# Fitting a minibinder to the methionine patch of a chagasin-like protein

How can a small protein grip a surface that is oily in the middle and charged around the rim? This site exposes methionines, valines and a tryptophan, with glutamates and lysines close by. Burying nonpolar side chains is generally favorable, but stripping water from a charge is costly.

The target was a proteinase inhibitor I42 chagasin domain-containing protein from Bacteriovoracales, possibly a single domain of it. All structures and outcomes here came from computer prediction, and none was measured.

Target sequence: MHNLKTIIFAFCFTFTSAVLGADTLKLDGGVFDNVDGSAKIEQVKDGQNKVTINLDNLKPNSLYTVWLVNEKPEMSMTGLGSGNYSFQTDSEGNGTYTATINKGELAKWQVLKVVLHPDGNPKNMKNIKSAATGDLTKVQRAAE

Starting binder, 64 residues: ELRMPFSAEEVKDLSEEEAEEFFKKKIKENGGKSSPDQPPPENEEEFQELVDKYIFNYLILLKN

A model of the two together, with the target as the first chain:
Amino acid sequence: MHNLKTIIFAFCFTFTSAVLGADTLKLDGGVFDNVDGSAKIEQVKDGQNKVTINLDNLKPNSLYTVWLVNEKPEMSMTGLGSGNYSFQTDSEGNGTYTATINKGELAKWQVLKVVLHPDGNPKNMKNIKSAATGDLTKVQRAAE
Amino acid sequence: ELRMPFSAEEVKDLSEEEAEEFFKKKIKENGGKSSPDQPPPENEEEFQELVDKYIFNYLILLKN
């Protein structure tokens, strides 16, 4: 009568976000001619977009910030995600950044920018360099 | 969110020094506000911080 203690290893459900639609935006380099990057934009439940940025050939061990920008009718900008909107590259110059944003909010923005902070300070508004740029208006056409 | 009461077209041909003076003028014309929803800066340090944010947006949009 010692077999009543059954340890059940429940299979841990690995929740992968349900992807309702996806698009990939090419990111063009700024000061780095060989930057190879993309922003994957995936619609997830409740009208949210998950944005996953992957960049190669960046300056290694460096801090970057990610921004959404409008040029018209008035200039505006906001950070993509939370906190300092930042990521660091590894020793090989590879970087990954993930954020979520409501679908209606993402549609308001024209440009995605990734910005290098050479001094490692995300609050320093000077001596910044544009590392990558993407045209978000192309995402809206693909999502038809 | 930072909103600037002008388009990129209005500033694209300005030098950085001309753009900074343009930004200071625009902020003062807007009652010291960056947008209708934002309180004005309360002192010179906050005013310069707002100008620096305008310069930041200008640089990332126009300098590549």

The starting binder met the target with its N-terminal loop and second helix. Each round mutated the best binder so far, called the parent sequence, and was judged against it.

## The end of helix 2 and the N-terminal loop

Round 1 made L62->F in helix 2, where the leucine had no consistent contact with the target. The design ranked higher and became the parent sequence. F62 found no lasting partner either. Elsewhere, binder R3 gained a salt bridge to target E74 and binder L61 lost touch with target M75, so any benefit was probably indirect.

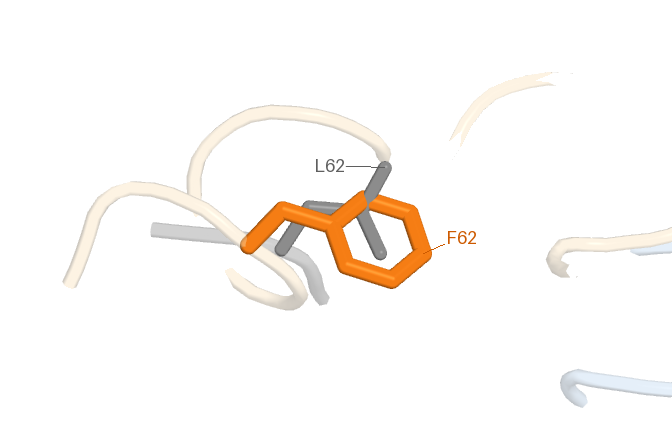
L62->F, with no target residue near enough to draw; close-ups show the old side chain in gray, the new one in orange and target residues in blue. In every panel, a dashed line is a polar contact in that particular model; some don't hold up in repeat predictions, and the text doesn't count them.

Round 2 combined M4->L and S7->Y in the loop. M4 had rested against target M75 and S76, with a backbone hydrogen bond to M75, while S7 only grazed target E71, P73, E74 and M75. The pair was predicted to bind far worse. No reliable binding arrangement emerged, and neither mutation could be singled out.

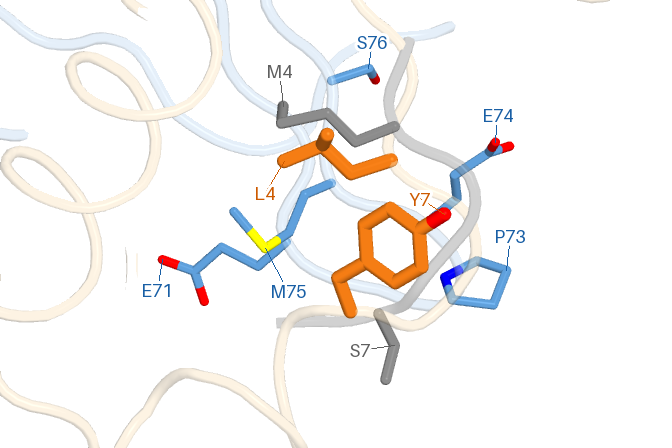
M4->L and S7->Y beside target E71, P73, E74, M75 and S76.

Round 3 tried A8->L. This loop alanine had sat against target E71 and M75 and shared a backbone hydrogen bond with E71. The mutant ranked far lower and could not be placed on the target with confidence. Perhaps a backbone lying so close left no room for a branched side chain.

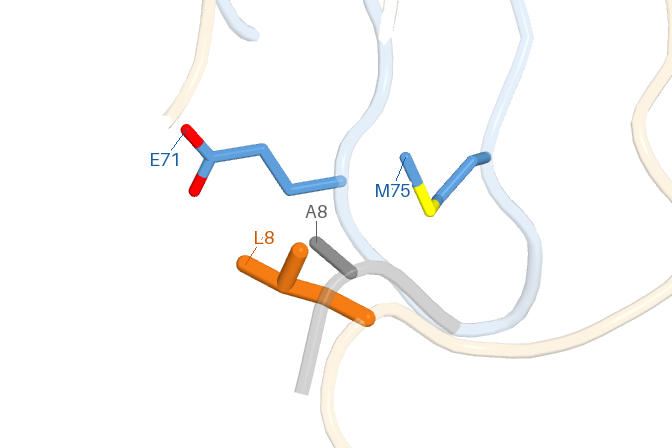
A8->L beside target E71 and M75.

Round 4 paired S7->D with Y58->L. The serine had skimmed the target loop around E74, and the helix 2 tyrosine had brushed target M75. Predicted binding was far worse, again without a dependable docked structure. Aspartate may have been repelled by the target's glutamates, or the tyrosine may have supported the binder's fold.

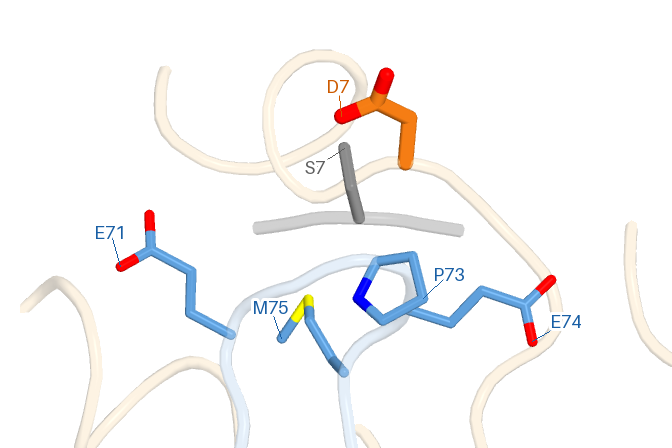
S7->D near target E71, P73, E74 and M75.

## The methionine patch and its surroundings

Round 5 introduced N57->L in helix 2, replacing an asparagine that lay against target M75 and M77. It ranked higher and was carried forward. L57 kept both methionines and added target V69 and S76. Binder L61 and F62 now met target M75, and binder I55 met target K126, although F6 and A8 lost their backbone hydrogen bonds. Leucine is close to asparagine in size, and probably filled this oily spot without burying a polar amide.

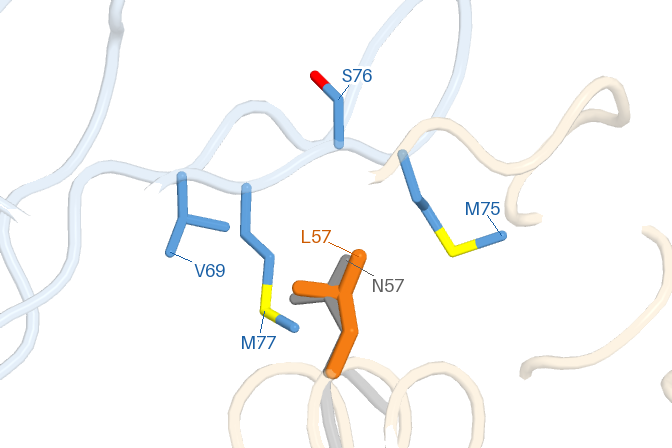
N57->L among target V69, M75, S76 and M77.

Round 6 brought S7->D together with L59->Y. S7 had lightly touched target P73 and M75, and L59, in helix 2, had leaned on target K126 and I128. The result ranked far lower. D7 reached target K72 and P73, and the F6 and A8 backbone bonds returned, but Y59 only grazed I128 and binder I55 left K126. Lost helix packing was a plausible cause, though the aspartate could also have contributed.

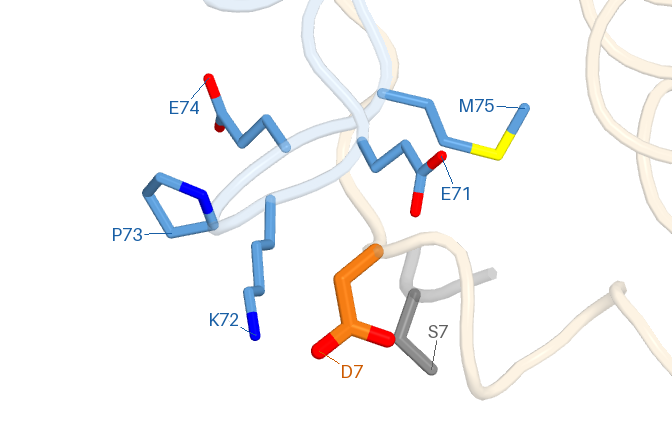
S7->D beside the target stretch from E71 to M75.

Round 7 tested L14->M at a loop position with no regular target partner. The design was predicted to bind worse. M14 also stayed off the target. Binder F6 regained its backbone bond, while I55 and L61 lost contact with target K126 and M75, respectively. The leucine may have helped hold the binder in shape.

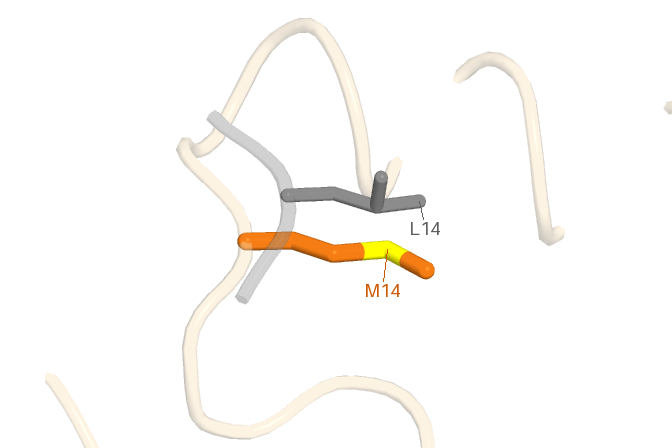
L14->M, with no target residue close enough to draw.

Round 8 shortened a helix 1 side chain with E20->D, where the glutamate had only just reached target K126. The ranking was about level, and the parent sequence stayed. D20 had no persistent contact, suggesting that the glancing one had been worth little.

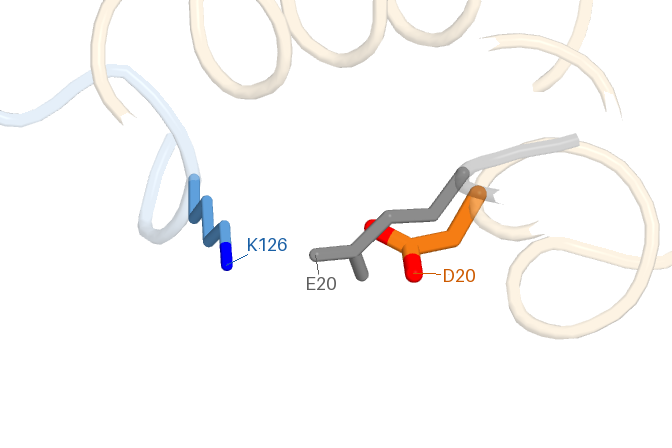
E20->D near target K126.

## The chain ends and the central strand

Round 9 changed both ends with L2->N and N64->A. L2 had lain against target M77, with a hydrogen bond between their backbones, and N64 had made a backbone bond to target S130. The double mutant ranked far lower. N2 kept the bond but lost the packing, while A64 traded its bond for contact with target K129. Uncovering the methionine may have been costly, but the two effects could not be separated.

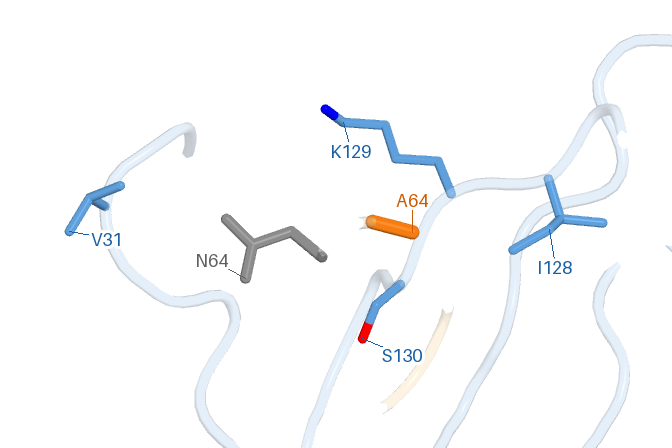
N64->A with target V31, I128, K129 and S130.

Round 10 made L57->Y, at the leucine nestled among target V69, M75, S76 and M77. This was predicted to bind far worse. Y57 kept those neighbors and even hydrogen-bonded to the backbone of target N70 and S76. However, binder R3 lost target S76, and binder L61 lost target M75. The larger ring probably crowded the site, and its hydroxyl had to shed water to make those bonds.

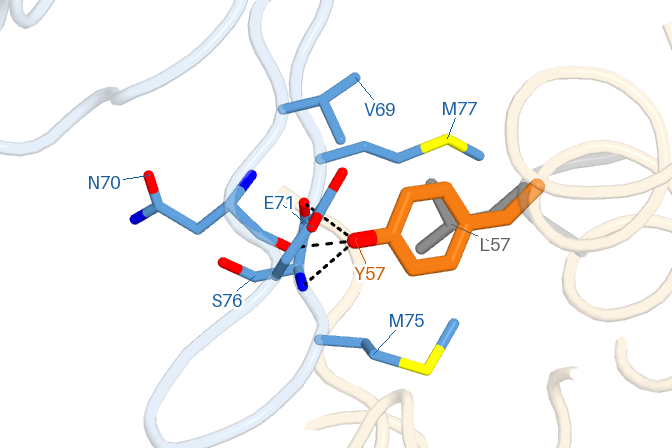
L57->Y among target V69, N70, E71, M75, S76 and M77.

Round 11 reversed a charge with E1->R. The N-terminal glutamate had been in faint contact with target M77, T78 and W109. Predicted binding was essentially unchanged, so the mutation was not kept. R1 lay against W109 but also approached the positive charge of target K108, and binder A8 regained contact with target E71. Gains and repulsion may have canceled.

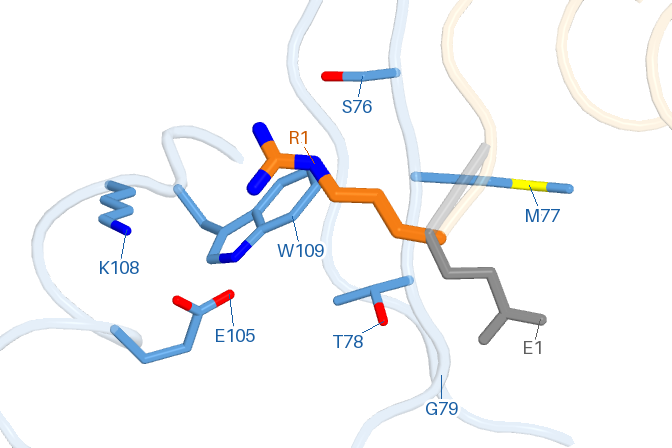
E1->R near target M77, T78, K108 and W109.

Round 12 put F6->K into the loop, where the phenylalanine had covered target M75. The design ranked far lower. K6 formed a backbone hydrogen bond with M75, but the packing was gone. A flexible, charged side chain was evidently a poor substitute for an aromatic ring against methionine.

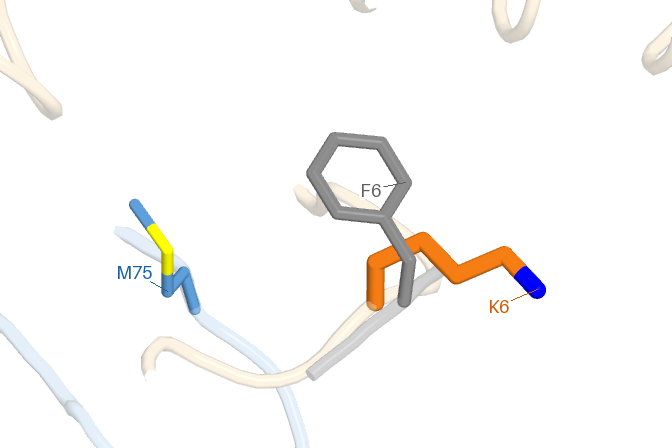
F6->K beside target M75.

Round 13 tried L61->E in helix 2, where the leucine touched target V69, E71 and M75. The mutant was predicted to bind far worse. E61 kept those contacts and formed a salt bridge with target K113, but sat near the like charge of E71. Binder F6 and V11 both lost target M75. Repulsion and partial burial of the carboxylate probably outweighed the salt bridge.

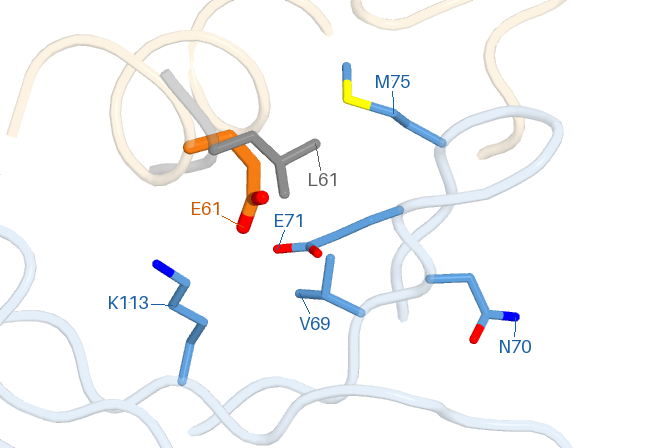
L61->E among target V69, N70, E71, M75 and K113.

## The binder's loops and helices

Round 14 introduced the loop prolines E1->P and G31->P. E1 had skimmed target M77, T78 and W109, while G31 had no stable contact. The pair ranked higher, and both joined the parent sequence. P1 merely brushed M77 and T78, P31 stayed clear of the target, and binder A8 again met target E71. These contacts explained little. Proline may have stiffened a loop, but neither mutation was tested alone.

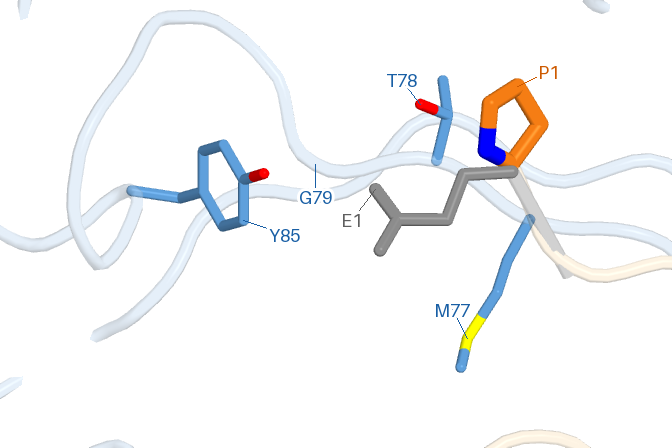
E1->P near target M77, T78, G79 and Y85.

Round 15 repeated L61->E in the new parent sequence, whose leucine still rested on target V69, E71 and M75. It ranked lower, though less drastically than before. The salt bridge to target K113 and the close approach to E71 both recurred, and binder F6 and V11 again came away from M75. This supported the inference that the position suited a nonpolar side chain.

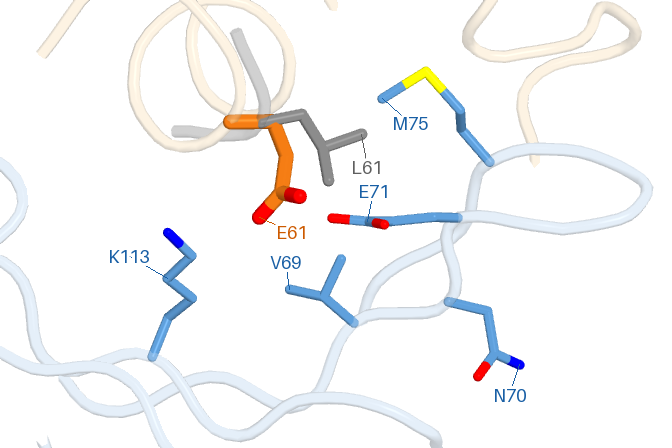
L61->E in the proline-containing binder, among target V69, N70, E71, M75 and K113.

Round 16 combined P1->M with F56->V. P1 had grazed target M77 and T78, while F56, in helix 2, had spanned target W67, M77, V115, M125 and I128. The design was predicted to bind far worse. M1 settled against target T78 and W109, but V56 retained only M125. Binder L59 and F62 also lost packing contacts, and R3 lost its salt bridge. Valine was probably too small for the hollow, although the paired mutation left that unproven.

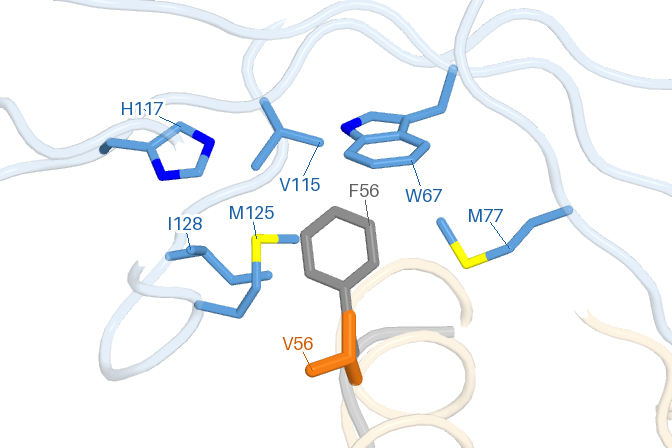
F56->V among target W67, M77, V115, H117, M125 and I128.

Round 17 removed a charge with E20->Q, at a glutamate that now formed a salt bridge with target K126. It ranked about the same and was not adopted. Q20 only brushed the lysine. As with aspartate earlier, weakening this contact made little difference, perhaps because water screened the charges.

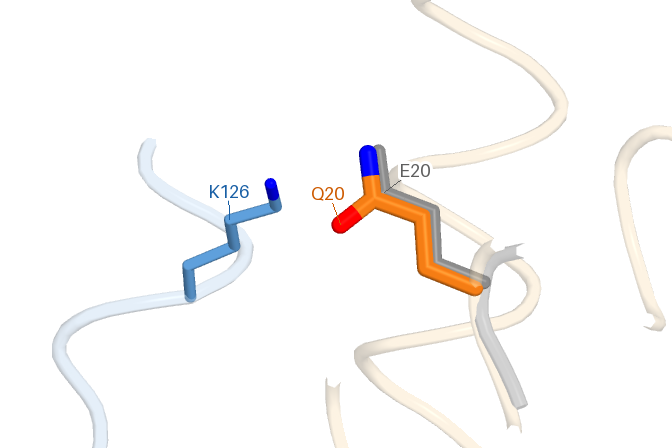
E20->Q near target K126.

## The whole interface

The best design came from round 14 and carried L62->F, N57->L, E1->P and G31->P. It ranked far higher than the starting binder, with a confidently predicted interface.

Final binder: PLRMPFSAEEVKDLSEEEAEEFFKKKIKENPGKSSPDQPPPENEEEFQELVDKYIFLYLILFKN

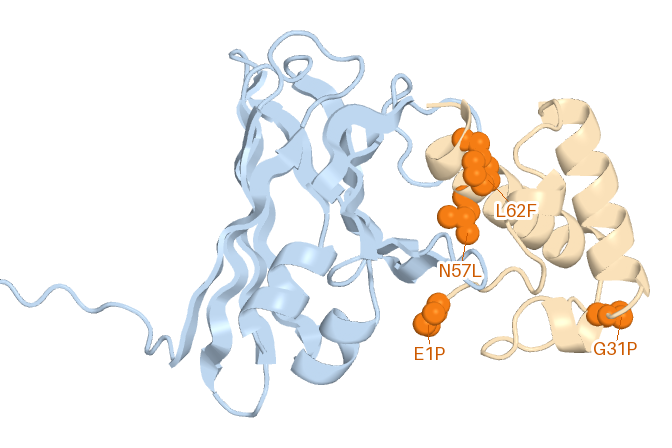
The final complex, with the target in pale blue, the binder in pale orange and side chains that differ from the start as orange spheres.

The predictions favored nonpolar cover for target M75, M77 and their neighbors. On binder helix 2, that meant leucine at 57, preferred to both asparagine and tyrosine, and leucine over glutamate at 61. A large aromatic at 56 and leucine at 59, both facing target I128, also appeared useful, though they were changed only in pairs. Phenylalanine was favored at 62, possibly for indirect reasons.

In the binder's loop, L2 and M4 paired their backbones with the target strand while covering its methionines. The predictions favored keeping phenylalanine at 6 and a small alanine at 8. Charge mattered little in the single mutations at 1 and 20, and the prolines at 1 and 31 were supported only as a pair.

The predictions argued against extra bulk at 8 or 57, and against charges at 6 or 61. In the heart of this site, a new hydrogen bond or salt bridge did not make up for giving up a well-fitting nonpolar side chain.